Student: The target is Cmr5, a protein associated with type III-B CRISPR systems, from Thomasclavelia. Its sequence is: MNKKNVNAYITTAYDALKDSSMVENNKLTDNYKAQISAFGASIIMGNVKTAIAYFCKNKDKEVIMKVIYKTLKKGSDLKKITGADLFNDVVNETYSKDDVLEAAIAIKLAMNLFEDVEQNRVDE

The starting minibinder, with 89 residues, is: SKDYLRYARSGAKLAIFFIKNAEEVGAEEEVADLLSELLELIDELKKNPGSKKVIKQIIKTGSKIIKIIEKYGNKKVLKKLKEFLKVFQ

Where does it sit?

Tutor: Its first two helices lie against a mostly helical site, with the target's Lys3, Asn7, Ile10 and Tyr14 on one side and Leu109 through Glu115 on the other. All structures and binding effects here are computed, and only experiments could confirm them. Each design mutates the parent, the best binder so far by prediction.

Student: What does Ala12→Ile + Asp33→Glu do?

Tutor: Predicted binding is reduced. In the parent, Ala12 in helix 1 touches the target's Leu113, and Asp33 in helix 2 hydrogen-bonds to its Asn7. Larger side chains may fit poorly, but the complex is too uncertain to tell.

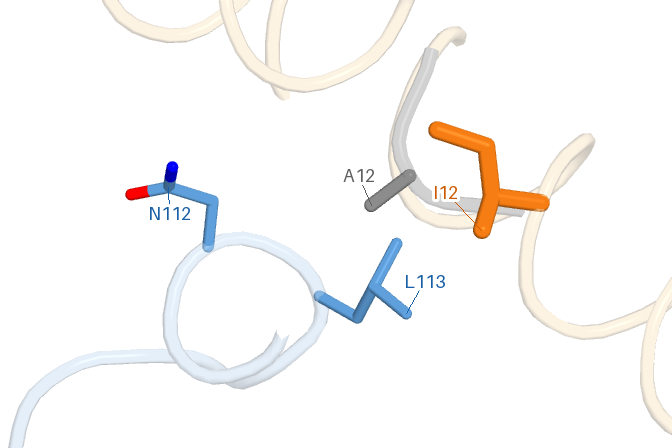
Ala12→Ile overlaid on the parent's pose near Asn112 and Leu113, with the old side chain gray, the new one orange and target residues blue. Each close-up shows one of several predicted models, with close polar atoms joined by dashes; the text counts only contacts that most of the models share.

Student: And Asp33→Trp + Leu39→Asn?

Tutor: This is a poorer predicted binder, with no reliable placement. Tryptophan cannot mimic Asp33's hydrogen bonding, and polar asparagine probably suits the target's hydrophobic Ile10, Leu109 and Leu113 less well than helix 2's Leu39 does.

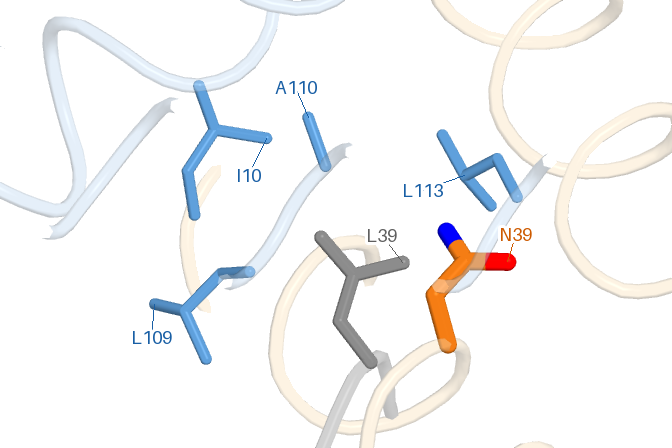
Leu39→Asn overlaid on the parent's pose beside the target's Ile10, Leu109, Ala110 and Leu113.

Student: What about Arg9→Ser + Asp43→Glu?

Tutor: It is inferior by the score. Arg9 in helix 1 only grazes the target's Glu115, while Asp43 in helix 2 rests against its Asn112. Without a trustworthy pose, the cause stays open.

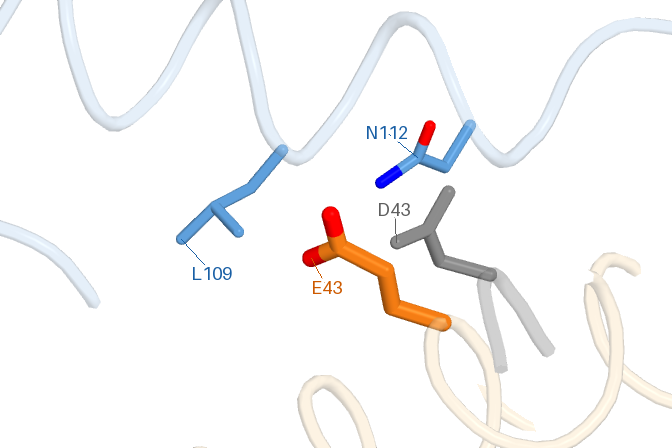
Asp43→Glu near the target's Leu109 and Asn112.

Student: How does Ile19→Phe + Glu23→Ala fare?

Tutor: It is expected to be a weaker binder. Alanine removes helix 1's possible repulsion with the target's Asp15, but also shortens a side chain touching its Thr11. Phenylalanine may crowd the target's Thr11 and Tyr14, where Ile19 fits, though the new arrangement is uncertain.

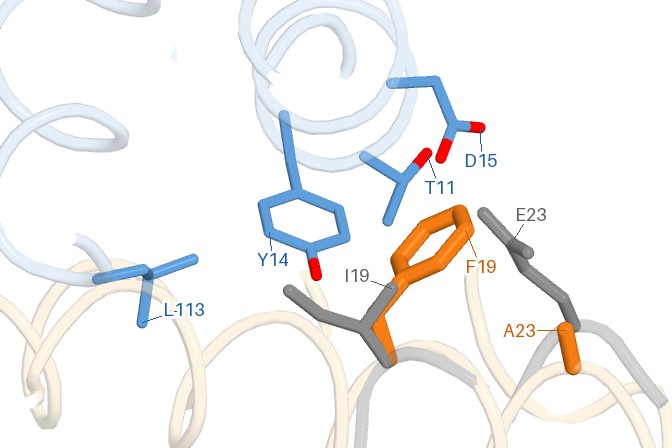
Ile19→Phe + Glu23→Ala overlaid on the parent's pose near the target's Thr11, Tyr14, Asp15 and Leu113.

Student: And Ala12→Gln + Ser36→Ala?

Tutor: Predicted binding is greatly improved, and this becomes the parent. Gln12 keeps the contact with the target's Leu113 and adds a hydrogen bond to its Asn112 backbone. Ala36 in helix 2 gives up serine's hydrogen bond to the target's Asn7 but still packs there. The new bond and alanine's helix preference could both contribute.

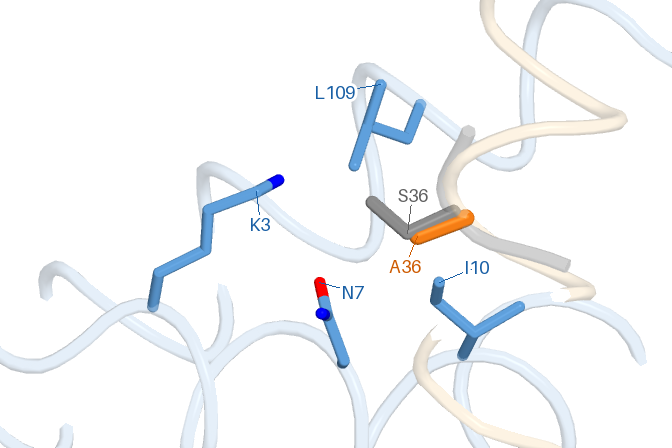
Ser36→Ala among the target's Lys3, Asn7, Ile10 and Leu109.

Student: What happens with Leu5→Gln + Glu40→Phe?

Tutor: It is a far poorer predicted binder and has no dependable pose. Leu5 in helix 1 makes no lasting target contact, so suspicion falls on helix 2's Glu40, whose salt bridge to the target's Lys3 phenylalanine cannot form.

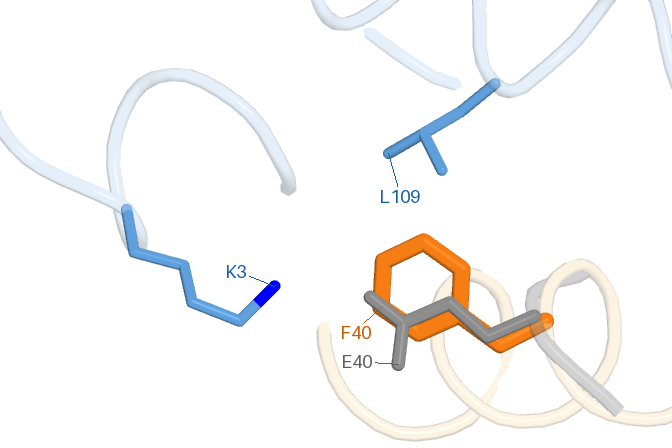
Glu40→Phe overlaid on the parent's pose beside the target's Lys3 and Leu109.

Student: And Gln12→Glu + Glu40→Asn?

Tutor: This is far inferior by the score, with its placement unresolved. Glutamate lacks the amide that lets Gln12 donate a hydrogen bond to the target's backbone, and asparagine lacks the charge to pair with its Lys3. Either loss could matter.

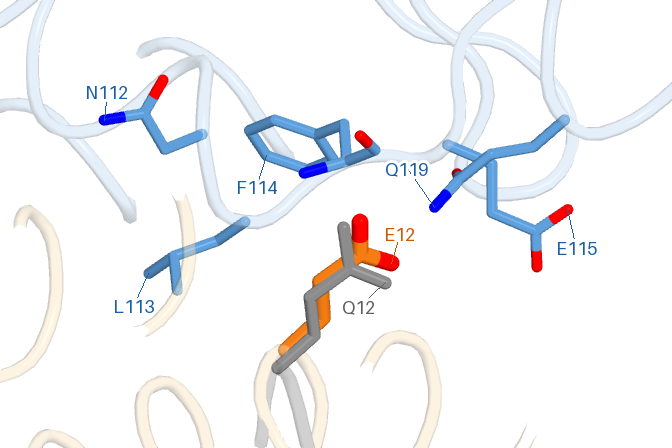
Gln12→Glu overlaid on the parent's pose near the target's Asn112, Leu113, Phe114 and Glu115.

Student: What about Gly11→Ala + Ala32→Glu?

Tutor: It is expected to be a much stronger binder, so both mutations are kept. Glu32 in helix 2 extends alanine's contact with the target's Asn7 to its Ala8. Ala11 makes no steady contact but may stiffen helix 1. The binder's Ala15 and Leu35 now reach the target's Leu113 and Ile10 respectively, while its Glu23 and Glu28 leave the target's Thr11, suggesting a small shift.

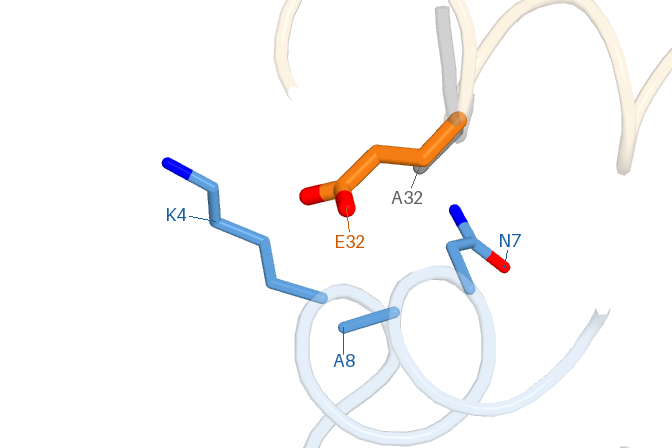
Ala32→Glu beside the target's Lys4, Asn7 and Ala8.

Student: And Leu39→Arg + Glu40→Asp?

Tutor: Predicted binding is sharply reduced, and no convincing pose emerges. Arginine would push a charge into the hydrophobic patch Leu39 covers, while aspartate may be too short to reach the target's Lys3.

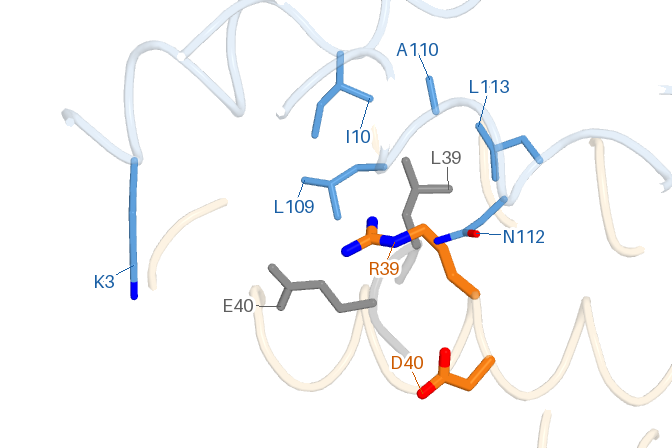
Leu39→Arg + Glu40→Asp near the target's Lys3, Ile10, Leu109, Ala110, Asn112 and Leu113.

Student: How does Glu23→Lys + Leu39→Met compare?

Tutor: It is superior by the score and becomes the parent. Where Glu23 has no steady contact, Lys23 forms a salt bridge with the target's Asp15. Flexible Met39 keeps leucine's partners and also reaches the target's Ala110. Elsewhere, the binder's Arg9 pairs with the target's Glu115, and Gln12 adds a hydrogen bond to the target's Phe114 backbone.

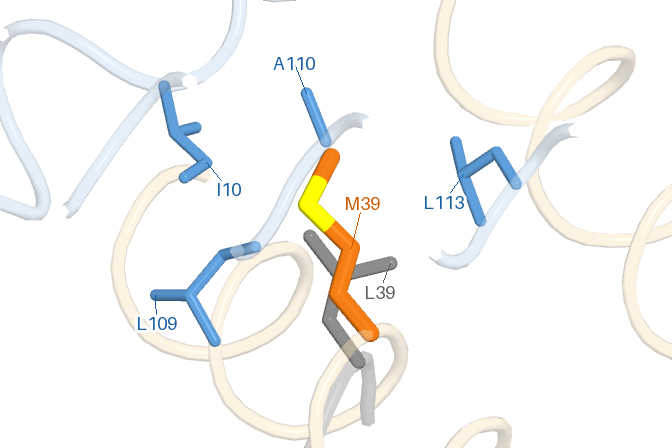
Leu39→Met against the target's Ile10, Leu109, Ala110 and Leu113.

Student: What does Glu40→Tyr + Ile42→Trp do?

Tutor: It is expected to be a much weaker binder, with no credible pose. Tyrosine forfeits the salt bridge to the target's Lys3. Ile42 in helix 2 just brushes the target's Asn112 and Leu113, and tryptophan may be too bulky there.

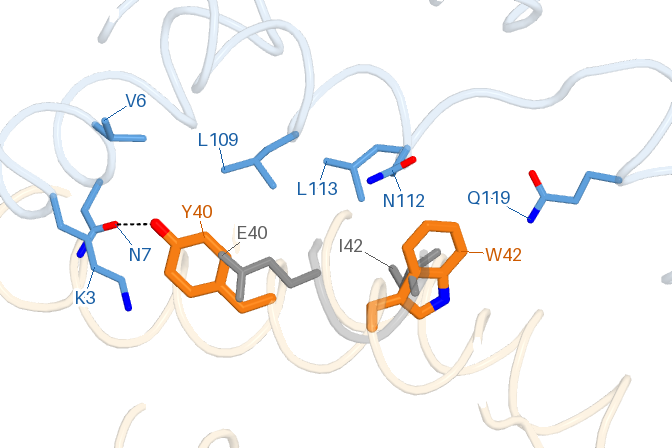
Glu40→Tyr + Ile42→Trp near the target's Lys3, Asn7, Leu109, Asn112 and Leu113.

Student: And Met39→Leu + Leu81→Ile?

Tutor: This is a poorer predicted binder. Leu39 misses the target's Ala110, and the binder's Ala15 and Ala36 lose their contacts with the target's Leu113 and Ile10. Position 81 in helix 4 makes no steady target contact, though it could affect the fold.

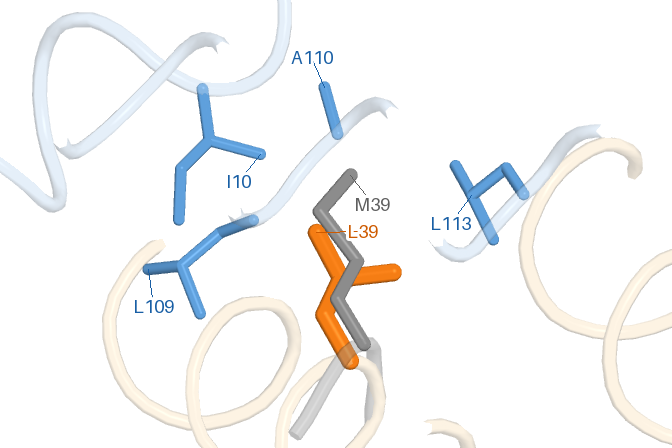
Met39→Leu beside the target's Ile10, Leu109, Ala110 and Leu113.

Student: What about Ile16→Leu + Asp33→Leu?

Tutor: Predicted binding is greatly reduced, leaving the pose uncertain. Leucine cannot replace Asp33's hydrogen bond to the target's Asn7 or the salt bridge it now makes with the target's Lys4. Reshaping Ile16, which lies in helix 1 against the target's Tyr14 and Leu113, may also cost something.

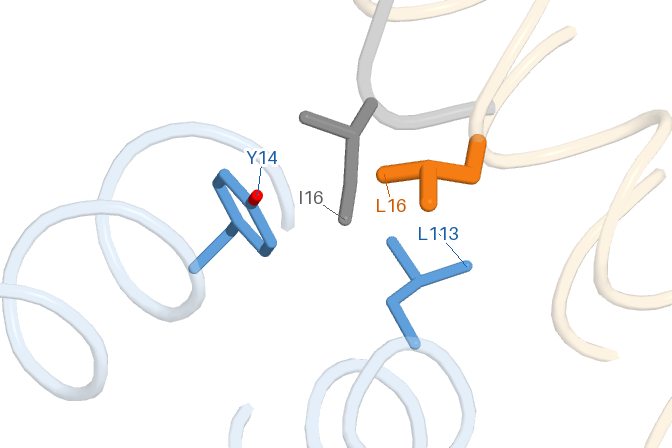
Ile16→Leu near the target's Tyr14 and Leu113.

Student: And Ala22→Leu + Met39→Leu?

Tutor: It is inferior by the score. Leu22 in helix 1 gains only a glancing contact with the target's Thr11, and the binder's Glu28 loses its hydrogen bond to that residue. Leu39 gives up the target's Ala110 and the backbone hydrogen bond to its Asn112.

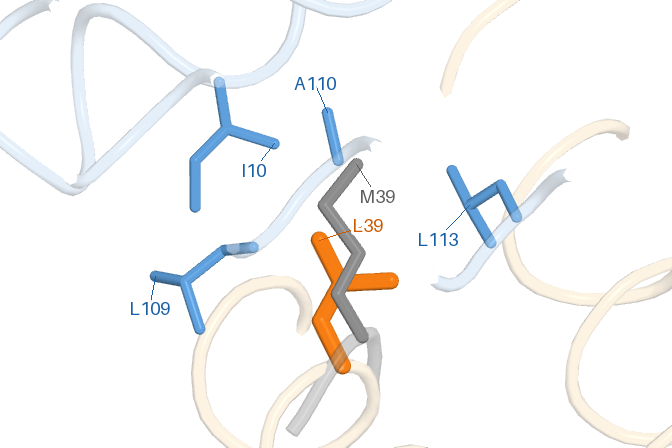
Met39→Leu among the target's Ile10, Leu109, Ala110 and Leu113.

Student: How about Leu5→Lys + Met39→Leu?

Tutor: Predicted binding is essentially unchanged, so the parent stays. The contact with the target's Ala110 disappears again, and Lys5 merely skims its Asn120. Either lysine compensates in a way the contacts don't show, or methionine's advantage is modest.

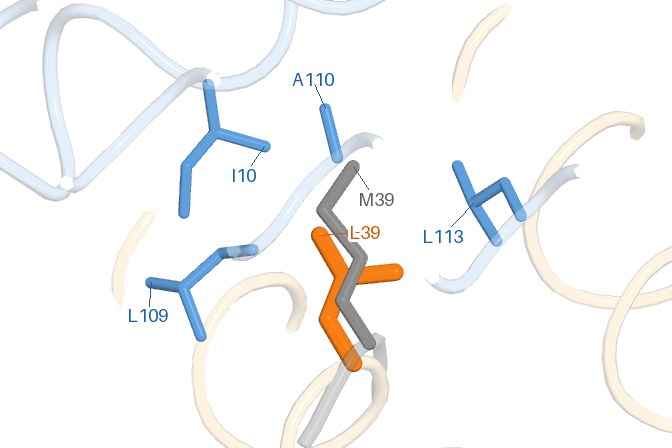
Met39→Leu facing the target's Ile10, Leu109, Ala110 and Leu113.

Student: And Ser1→Lys + Lys23→Tyr?

Tutor: It is a much poorer predicted binder and cannot be placed reliably. Ser1, at the binder's tip, has no lasting target contact, so losing Lys23's salt bridge to the target's Asp15 is the likelier cause.

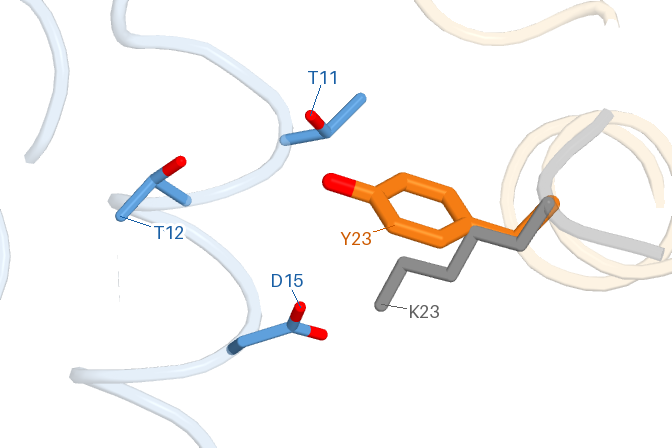
Lys23→Tyr overlaid on the parent's pose near the target's Thr11, Thr12 and Asp15.

Student: What happens with Leu5→Lys + Ile16→Val?

Tutor: It is about level by the score, and the parent remains. Val16 preserves the packing against the target's Tyr14 and Leu113. Lys5 gains a salt bridge to its Glu118, but the binder's Lys46 approaches the target's like-charged Lys33, perhaps offsetting that.

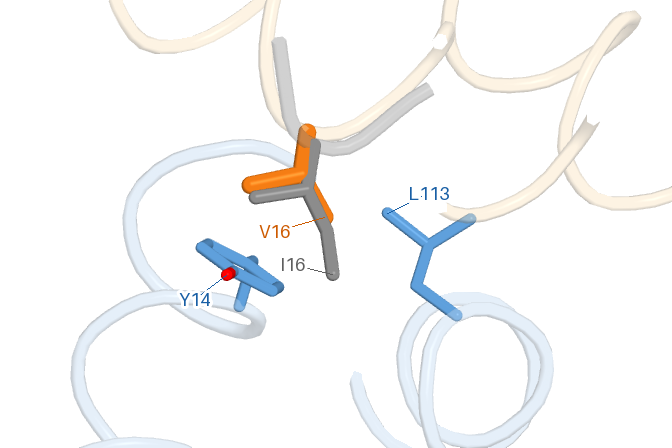
Ile16→Val against the target's Tyr14 and Leu113.

Student: And Ser1→Val + Asp33→Ala?

Tutor: It is expected to be a far weaker binder, without a clear pose. Position 1 lies outside the interface, so the probable cause is that alanine cannot make Asp33's polar links to the target's Lys4 and Asn7.

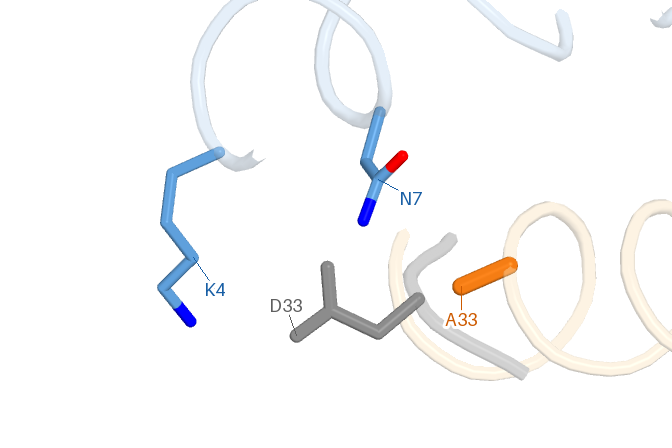
Asp33→Ala overlaid on the parent's pose beside the target's Lys4 and Asn7.

Student: Which design comes out best overall?

Tutor: The one carrying Gly11→Ala + Ala12→Gln + Glu23→Lys + Ala32→Glu + Ser36→Ala + Leu39→Met. It is a far better predicted binder than the start, with a confidently modelled interface. Its sequence is: SKDYLRYARSAQKLAIFFIKNAKEVGAEEEVEDLLAELMELIDELKKNPGSKKVIKQIIKTGSKIIKIIEKYGNKKVLKKLKEFLKVFQ

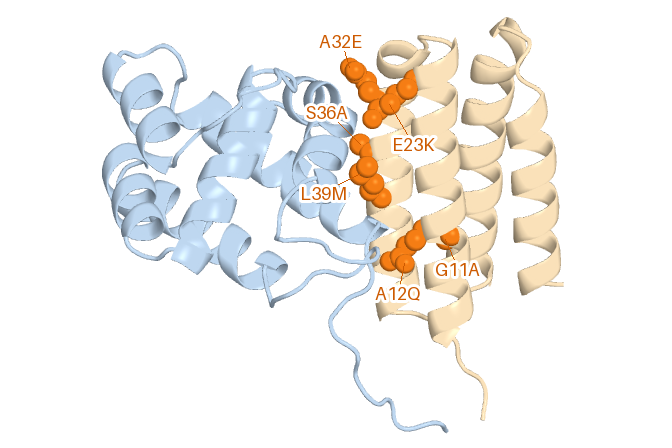
The final complex, with the target pale blue, the binder pale orange and side chains that differ from the start as orange spheres.

Student: So what does this target want from a binder?

Tutor: The predictions favor a hydrophobic center ringed by matched polar groups. At the center, binder position 39 suits methionine, or perhaps slightly less well leucine, against the target's Ile10, Leu109 and Leu113. Position 16 suits isoleucine or valine against the target's Tyr14 and Leu113, with Ile19 and small Ala15 and Ala36 completing the packing.

Around it, the binder's Gln12 hydrogen-bonds to the target's backbone and Glu32 lies along the target's Asn7 and Ala8. The binder's Asp33 and Glu40 pair with the target's Lys4 and Lys3, while its Lys23 and Arg9 pair with the target's Asp15 and Glu115.

The predictions argue against polar or charged side chains at binder position 39, aromatic replacements at 19, 23 or 42, and any of the substitutions tried for Asp33 or Glu40, even by the other acid. Because mutations come in pairs, these preferences remain inferences, best supported where several designs agree.